A nanobody against a Streptomyces DUF3168 domain-containing protein

The starting design is a nanobody that sits across a helix and neighbouring loops of its target, a DUF3168 domain-containing protein from Streptomyces. Every structure and outcome here is computed, so the verdicts reflect predictions rather than measured affinities.

Target: MPPVFPDVEAMVIDFLRDRLPNGVEFGTFVPHEYDGANPFVVVHRIGGFMNWPALDNATVEIEVWSDSREHGHDVAQLVVSELMGTRLTGQPFARVVVIAGLVYMVEDVTELSQWVSTYQISVRPERG

Starting design: EVQLVESGGGLVQAGGSLRLSCVASGIGANVDFMAWYRQPPGNERDWVATILYSLTMYADSVKGRFTVSRDNAKNTLYLQMNSLEPEDTATYYCWDVQKDIWGQGTLVTVSS

Folding the sequences together gives this model.
């Protein structure tokens, strides 16, 4: 049976949704009418490499959008903490490595705040 | 080991107010990243409010009536509930987001 790798973006979103409290929203892009009132966590796979057939080593960018630098930072710190495994159980990833820590940005058009971080996230293939 | 204990529940008439407390105790206890949930009788647990450091967020059904706050010196999370309605009747739980720990709950009954 050929190996099939999971959708890393979906895995990360599901992982974070299960661990973060309600009020924080998730997706692969912000909605067109997003106003920043509730923090929105965007997960993008931006690259990676495979160790075929054992691992898919995804490069994943995570953006925390909000209307407040401080509120966005609070959520972004929680995202980093959860991905780096401050809780010892329940992590579905083979490996998570921080490539770039939190960087603050302001989106040019909307002027909404963003906290951006980048990870290498390795996953095993799905089998049966 | 961290434990959360809720208190302050009771019977109150519609339009009244209550303040719930959630005390965190044990090594490593803090109330930095916390949430309030409630479970109405015979129903699923519903989100009420979240506090992450300075960020507060509320379910639409409680906005303007409920306020979450904390006292770090006492490791205590609060939920001030004003203008209570019969629909607010539930067992209220606090949740430590980082540690994934829940309190035992405190019952709030709002009579008409």

Numbering runs sequentially along each chain, with no antibody scheme. The binder's CDR2 lies against target helix residues H71, D74 and L78 and reaches the loops at P21 and P39. Binder framework residues Y37 and W47 meet the loop around target N22, CDR1 touches target L78, and CDR3 spans target P21, L78 and R87. Each step modifies the current lead, the best design so far.

1. Binder D100, in CDR3, forms a salt bridge with target R87. Does D100E bring about stronger predicted binding than the starting design has? No, predicted binding weakens, and the variant cannot be placed reliably. Glutamate keeps the charge, so its extra length may spoil the pairing.

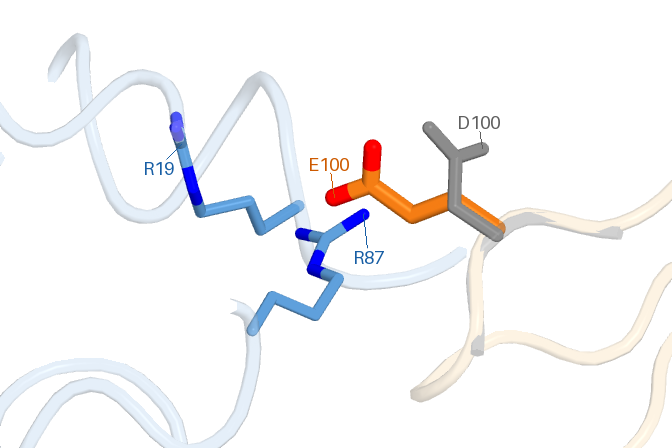
D100E overlaid on the earlier pose near target R19 and R87, with the old side chain gray, the new one orange and target residues blue. In every panel, a dashed line is a polar contact in that particular model; only those that persist from model to model count as bonds in the text.

2. Binder L52, in CDR2, rests against target P21 and L78. Suppose L52P were present: would we expect a poorer binder? Yes, a far poorer one is predicted, with no dependable pose. Proline probably cannot fill leucine's space, and it also constrains the backbone.

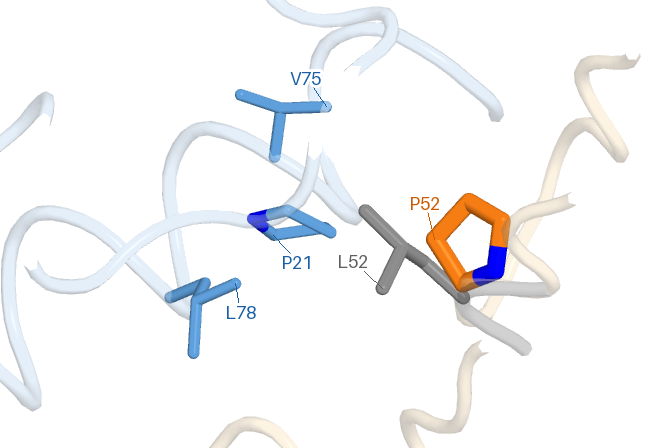
L52P overlaid on the earlier pose, with target P21, V75 and L78.

3. Binder L55, also in CDR2, nestles against target P39 and H71. How should we rate L55Y? Very harmful, the prediction says, and the binding geometry becomes uncertain. Tyrosine may be too bulky for this spot between loop and helix.

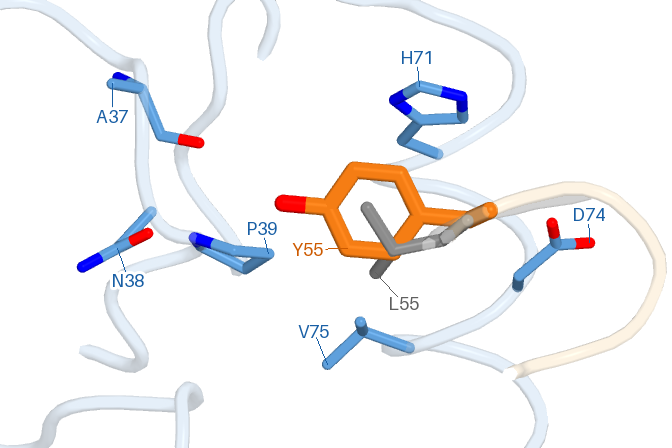
L55Y overlaid on the earlier pose, with target P39, H71 and their neighbours.

4. Back at binder L52, beside target P21 and L78, is the L52H variant expected to bind less well than the current lead? Yes, weaker binding is predicted, and no trustworthy pose emerges. A polar ring seems a poor match for these nonpolar partners.

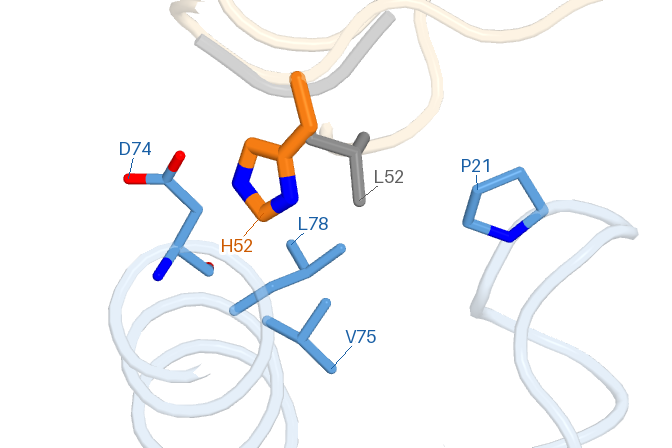
L52H overlaid on the earlier pose, with target P21, D74, V75 and L78.

5. Binder Q98, in CDR3, lies against target L78. Does Q98R bring about stronger predicted binding? Yes, stronger binding is predicted, and this variant becomes the current lead. The arginine only grazes target L78 and S81, while binder S54 switches its side-chain hydrogen bond from target D74 to H71. These contacts do not readily explain the gain. Attraction to nearby target E82 is conceivable, though no salt bridge appears.

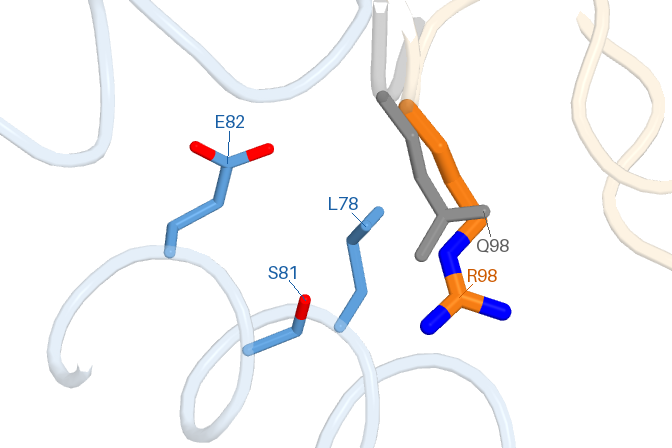
Q98R with target L78, S81 and E82.

6. In the new lead, binder L52 leans on target P21. Suppose L52E were present: would modelled binding be poorer? Yes, it is predicted to be much poorer, with the pose left unresolved. Putting a negative charge against a nonpolar patch, close to target D74, is probably costly.

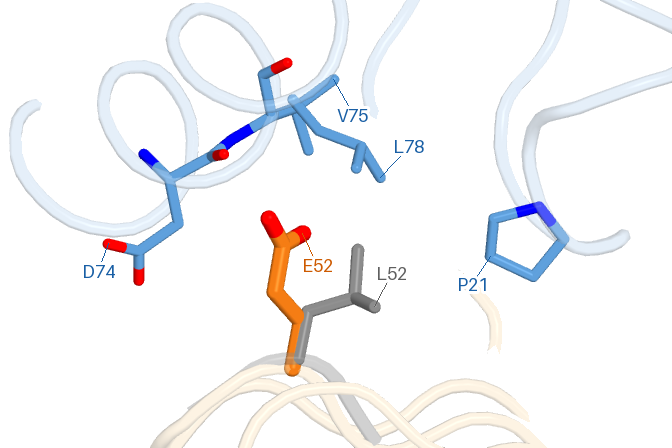
L52E overlaid on the earlier pose, with target P21, D74, V75 and L78.

7. How should we rate L52Y, at that same contact with target P21? Strongly harmful, by prediction, and the variant finds no convincing placement. Taken together, the proline, histidine, glutamate and tyrosine results suggest that this site needs both leucine's shape and its nonpolar character.

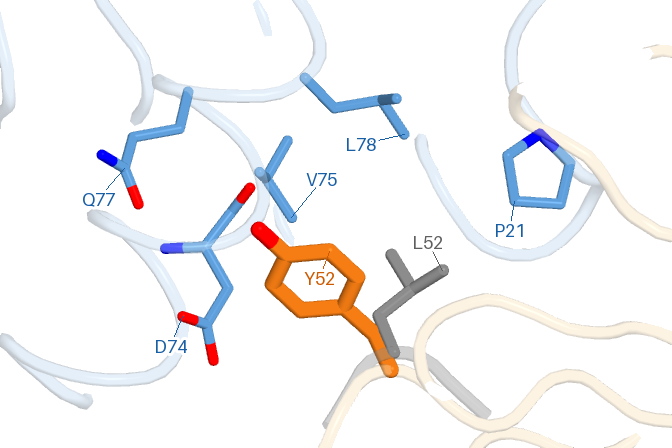
L52Y overlaid on the earlier pose, with target P21, D74, L78 and their neighbours.

8. Binder R98 just brushes target L78 and S81. Would the R98Y variant be predicted to bind less well? Yes, far weaker binding is expected, without a reliable pose. Glutamine and arginine are both flexible, so a rigid ring may fit badly here. The positive charge is lost too.

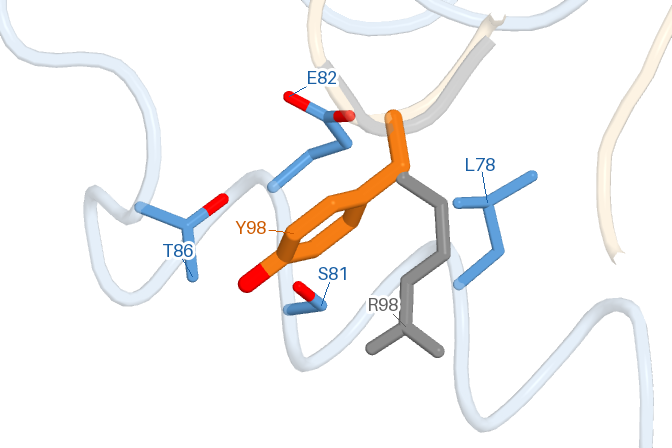
R98Y overlaid on the earlier pose, with target L78, S81, E82 and T86.

9. Binder V97, in CDR3, touches target P21 and L78. Does V97I bring about stronger computed binding? No, predicted binding weakens sharply and the pose becomes doubtful. Isoleucine adds just one carbon, which suggests there is little room to spare.

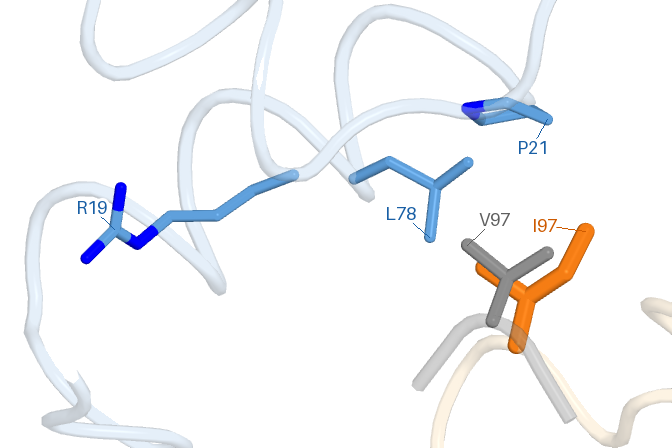
V97I with target R19, P21 and L78.

10. Binder L55 still meets target P39 and H71. Suppose L55P were present: would we expect a poorer binder? Yes, far poorer in the model, which cannot settle on a pose. Proline shortens the side chain's reach and removes a backbone NH, and either could disturb CDR2.

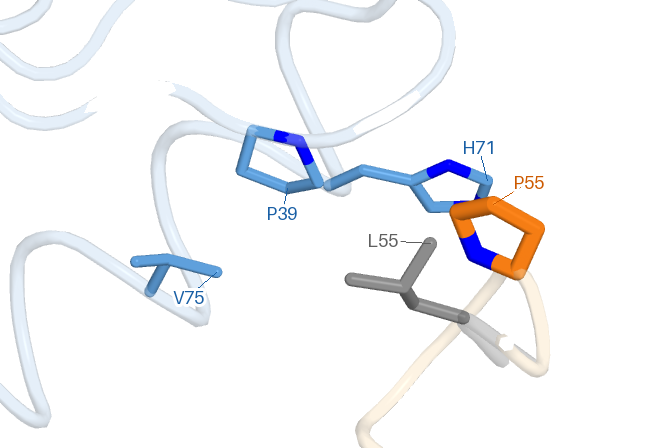
L55P overlaid on the earlier pose, with target P39, H71 and V75.

11. Binder T50, in CDR2, contacts target P21 and hydrogen-bonds to the backbone of target N22. How should we rate T50F? Very harmful, according to the prediction, with no credible placement. Phenylalanine lacks the hydroxyl for that bond and probably crowds the loop.

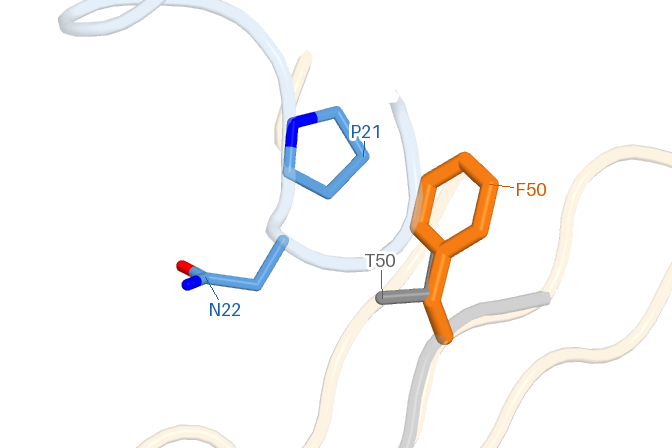
T50F overlaid on the earlier pose, with target P21 and N22.

12. Is the L55Q variant, which replaces the binder leucine against target P39 and H71, expected to bind less well? Yes, much weaker binding is predicted, and the pose is uncertain. Glutamine is close to leucine in size but polar. Alongside the tyrosine and proline results, this points to a need for a medium-sized, nonpolar side chain.

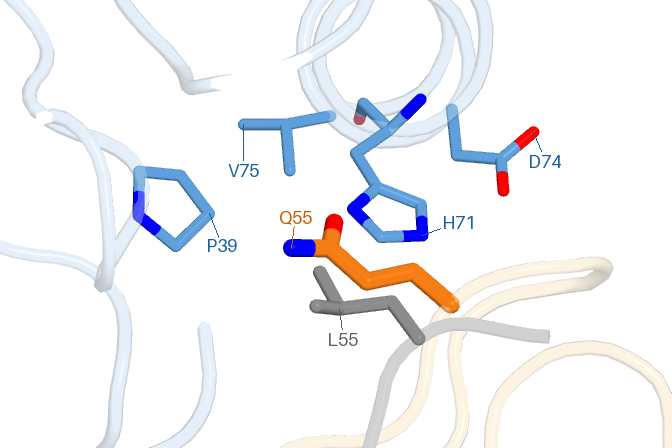
L55Q with target P39, H71, D74 and V75.

13. Binder S54, in CDR2, hydrogen-bonds to target H71. Does S54Y bring about stronger modelled binding? Yes, stronger binding is predicted, and the replacement joins Q98R in the current lead. The tyrosine lies against target E70 and D74. The backbones of binder residues 53, 54 and 55 now hydrogen-bond to target D74, which binder L52 also touches. Binder T50 loses its bond to target N22, and the Y53 side chain its contact with target D74. Broader coverage of the helix and a backbone cradle for the aspartate likely outweigh those losses.

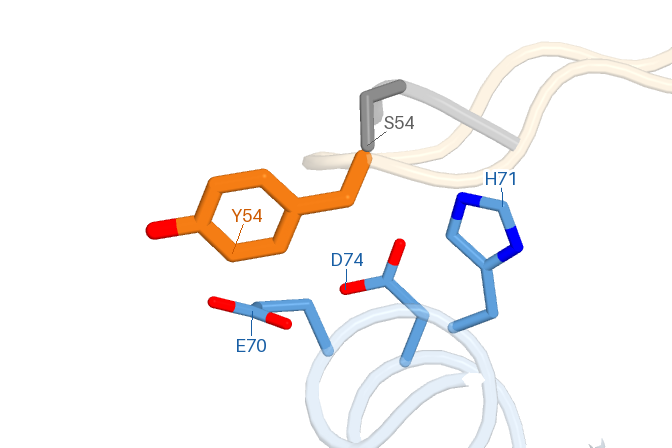
S54Y with target E70, H71 and D74.

14. Binder F33, in CDR1, presses against target L78. Suppose F33L were present: would we expect a poorer binder? Yes, a far poorer one is predicted, and its placement is unreliable. Leucine is nonpolar too, but probably cannot replace the ring's broad surface.

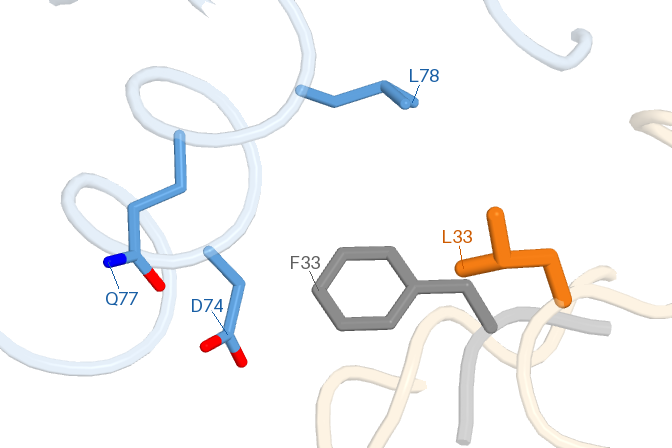
F33L with target D74, Q77 and L78.

15. Binder Y53, in CDR2, now holds target D74 only through a backbone hydrogen bond. How should we rate Y53V? Beneficial, the prediction says, so it is carried forward. Valine keeps that bond, binder T50 regains its bond to the target N22 backbone, and binder M57 and R98 gain contact with target P39 and L78 respectively. Shedding an idle ring may let the binder settle more closely.

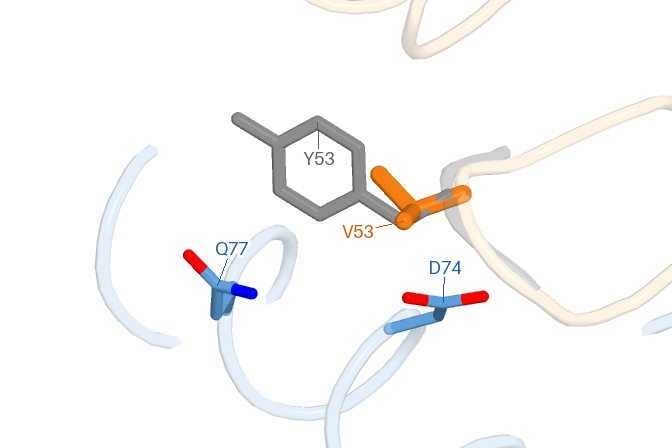
Y53V with target D74 and Q77.

16. Binder M57, in CDR2, touches target G23 and P39. Would the M57I variant be predicted to bind less well? No, better binding is expected, and it becomes the current lead. Isoleucine keeps both contacts and adds target N38. Its stiffer, branched shape may fit more snugly between the target's loops.

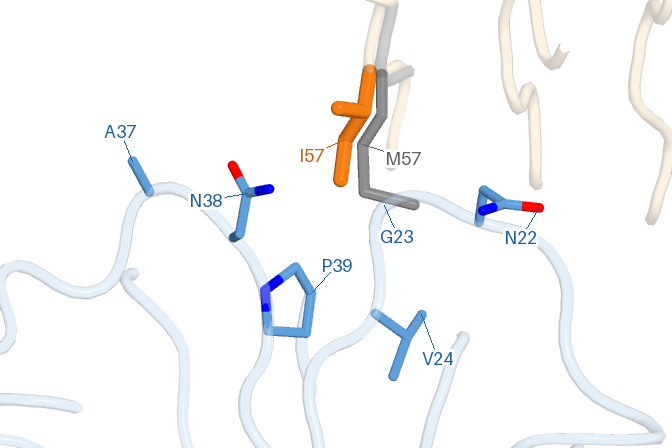
M57I with target G23, N38, P39 and their neighbours.

The best design overall carries Y53V+S54Y+M57I+Q98R. It is predicted to bind far better than the start, with a confidently modelled interface.

Final design: EVQLVESGGGLVQAGGSLRLSCVASGIGANVDFMAWYRQPPGNERDWVATILVYLTIYADSVKGRFTVSRDNAKNTLYLQMNSLEPEDTATYYCWDVRKDIWGQGTLVTVSS

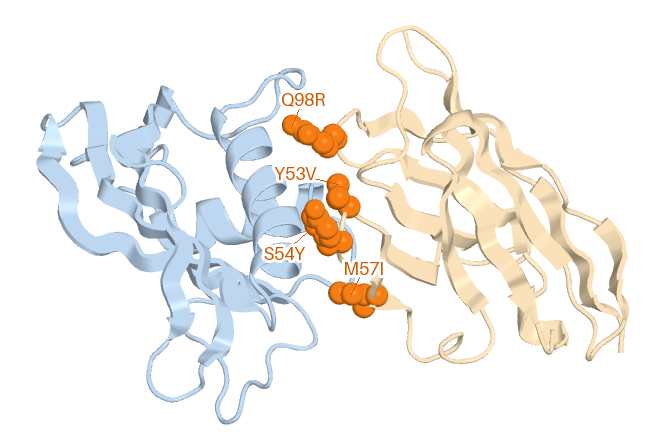
The final complex, with the target pale blue, the binder pale orange and the side chains that differ from the start as orange spheres.

What does this target want from a binder? The predictions favor a closely fitted nonpolar core: binder F33, L52 and V97 around target L78, binder W95 and V97 against target P21, and binder L55 against target P39 and H71. Target D74 is best met by the backbone of binder residues 53 to 55, with a compact valine at 53 and a tyrosine at 54 reaching target E70.

Around that core, the predictions favor branched isoleucine at binder position 57, a small hydrogen-bonding threonine at 50, arginine at 98, and aspartate at 100 to pair with target R87. Binder Y37 and W47 hold the loop around target N22, though neither they nor W95 are varied here. The replacements to avoid are proline, polar residues or rings at binder positions 52 and 55, and aromatics at 50 and 98. Even the conservative F33L, V97I and D100E are predicted to weaken binding.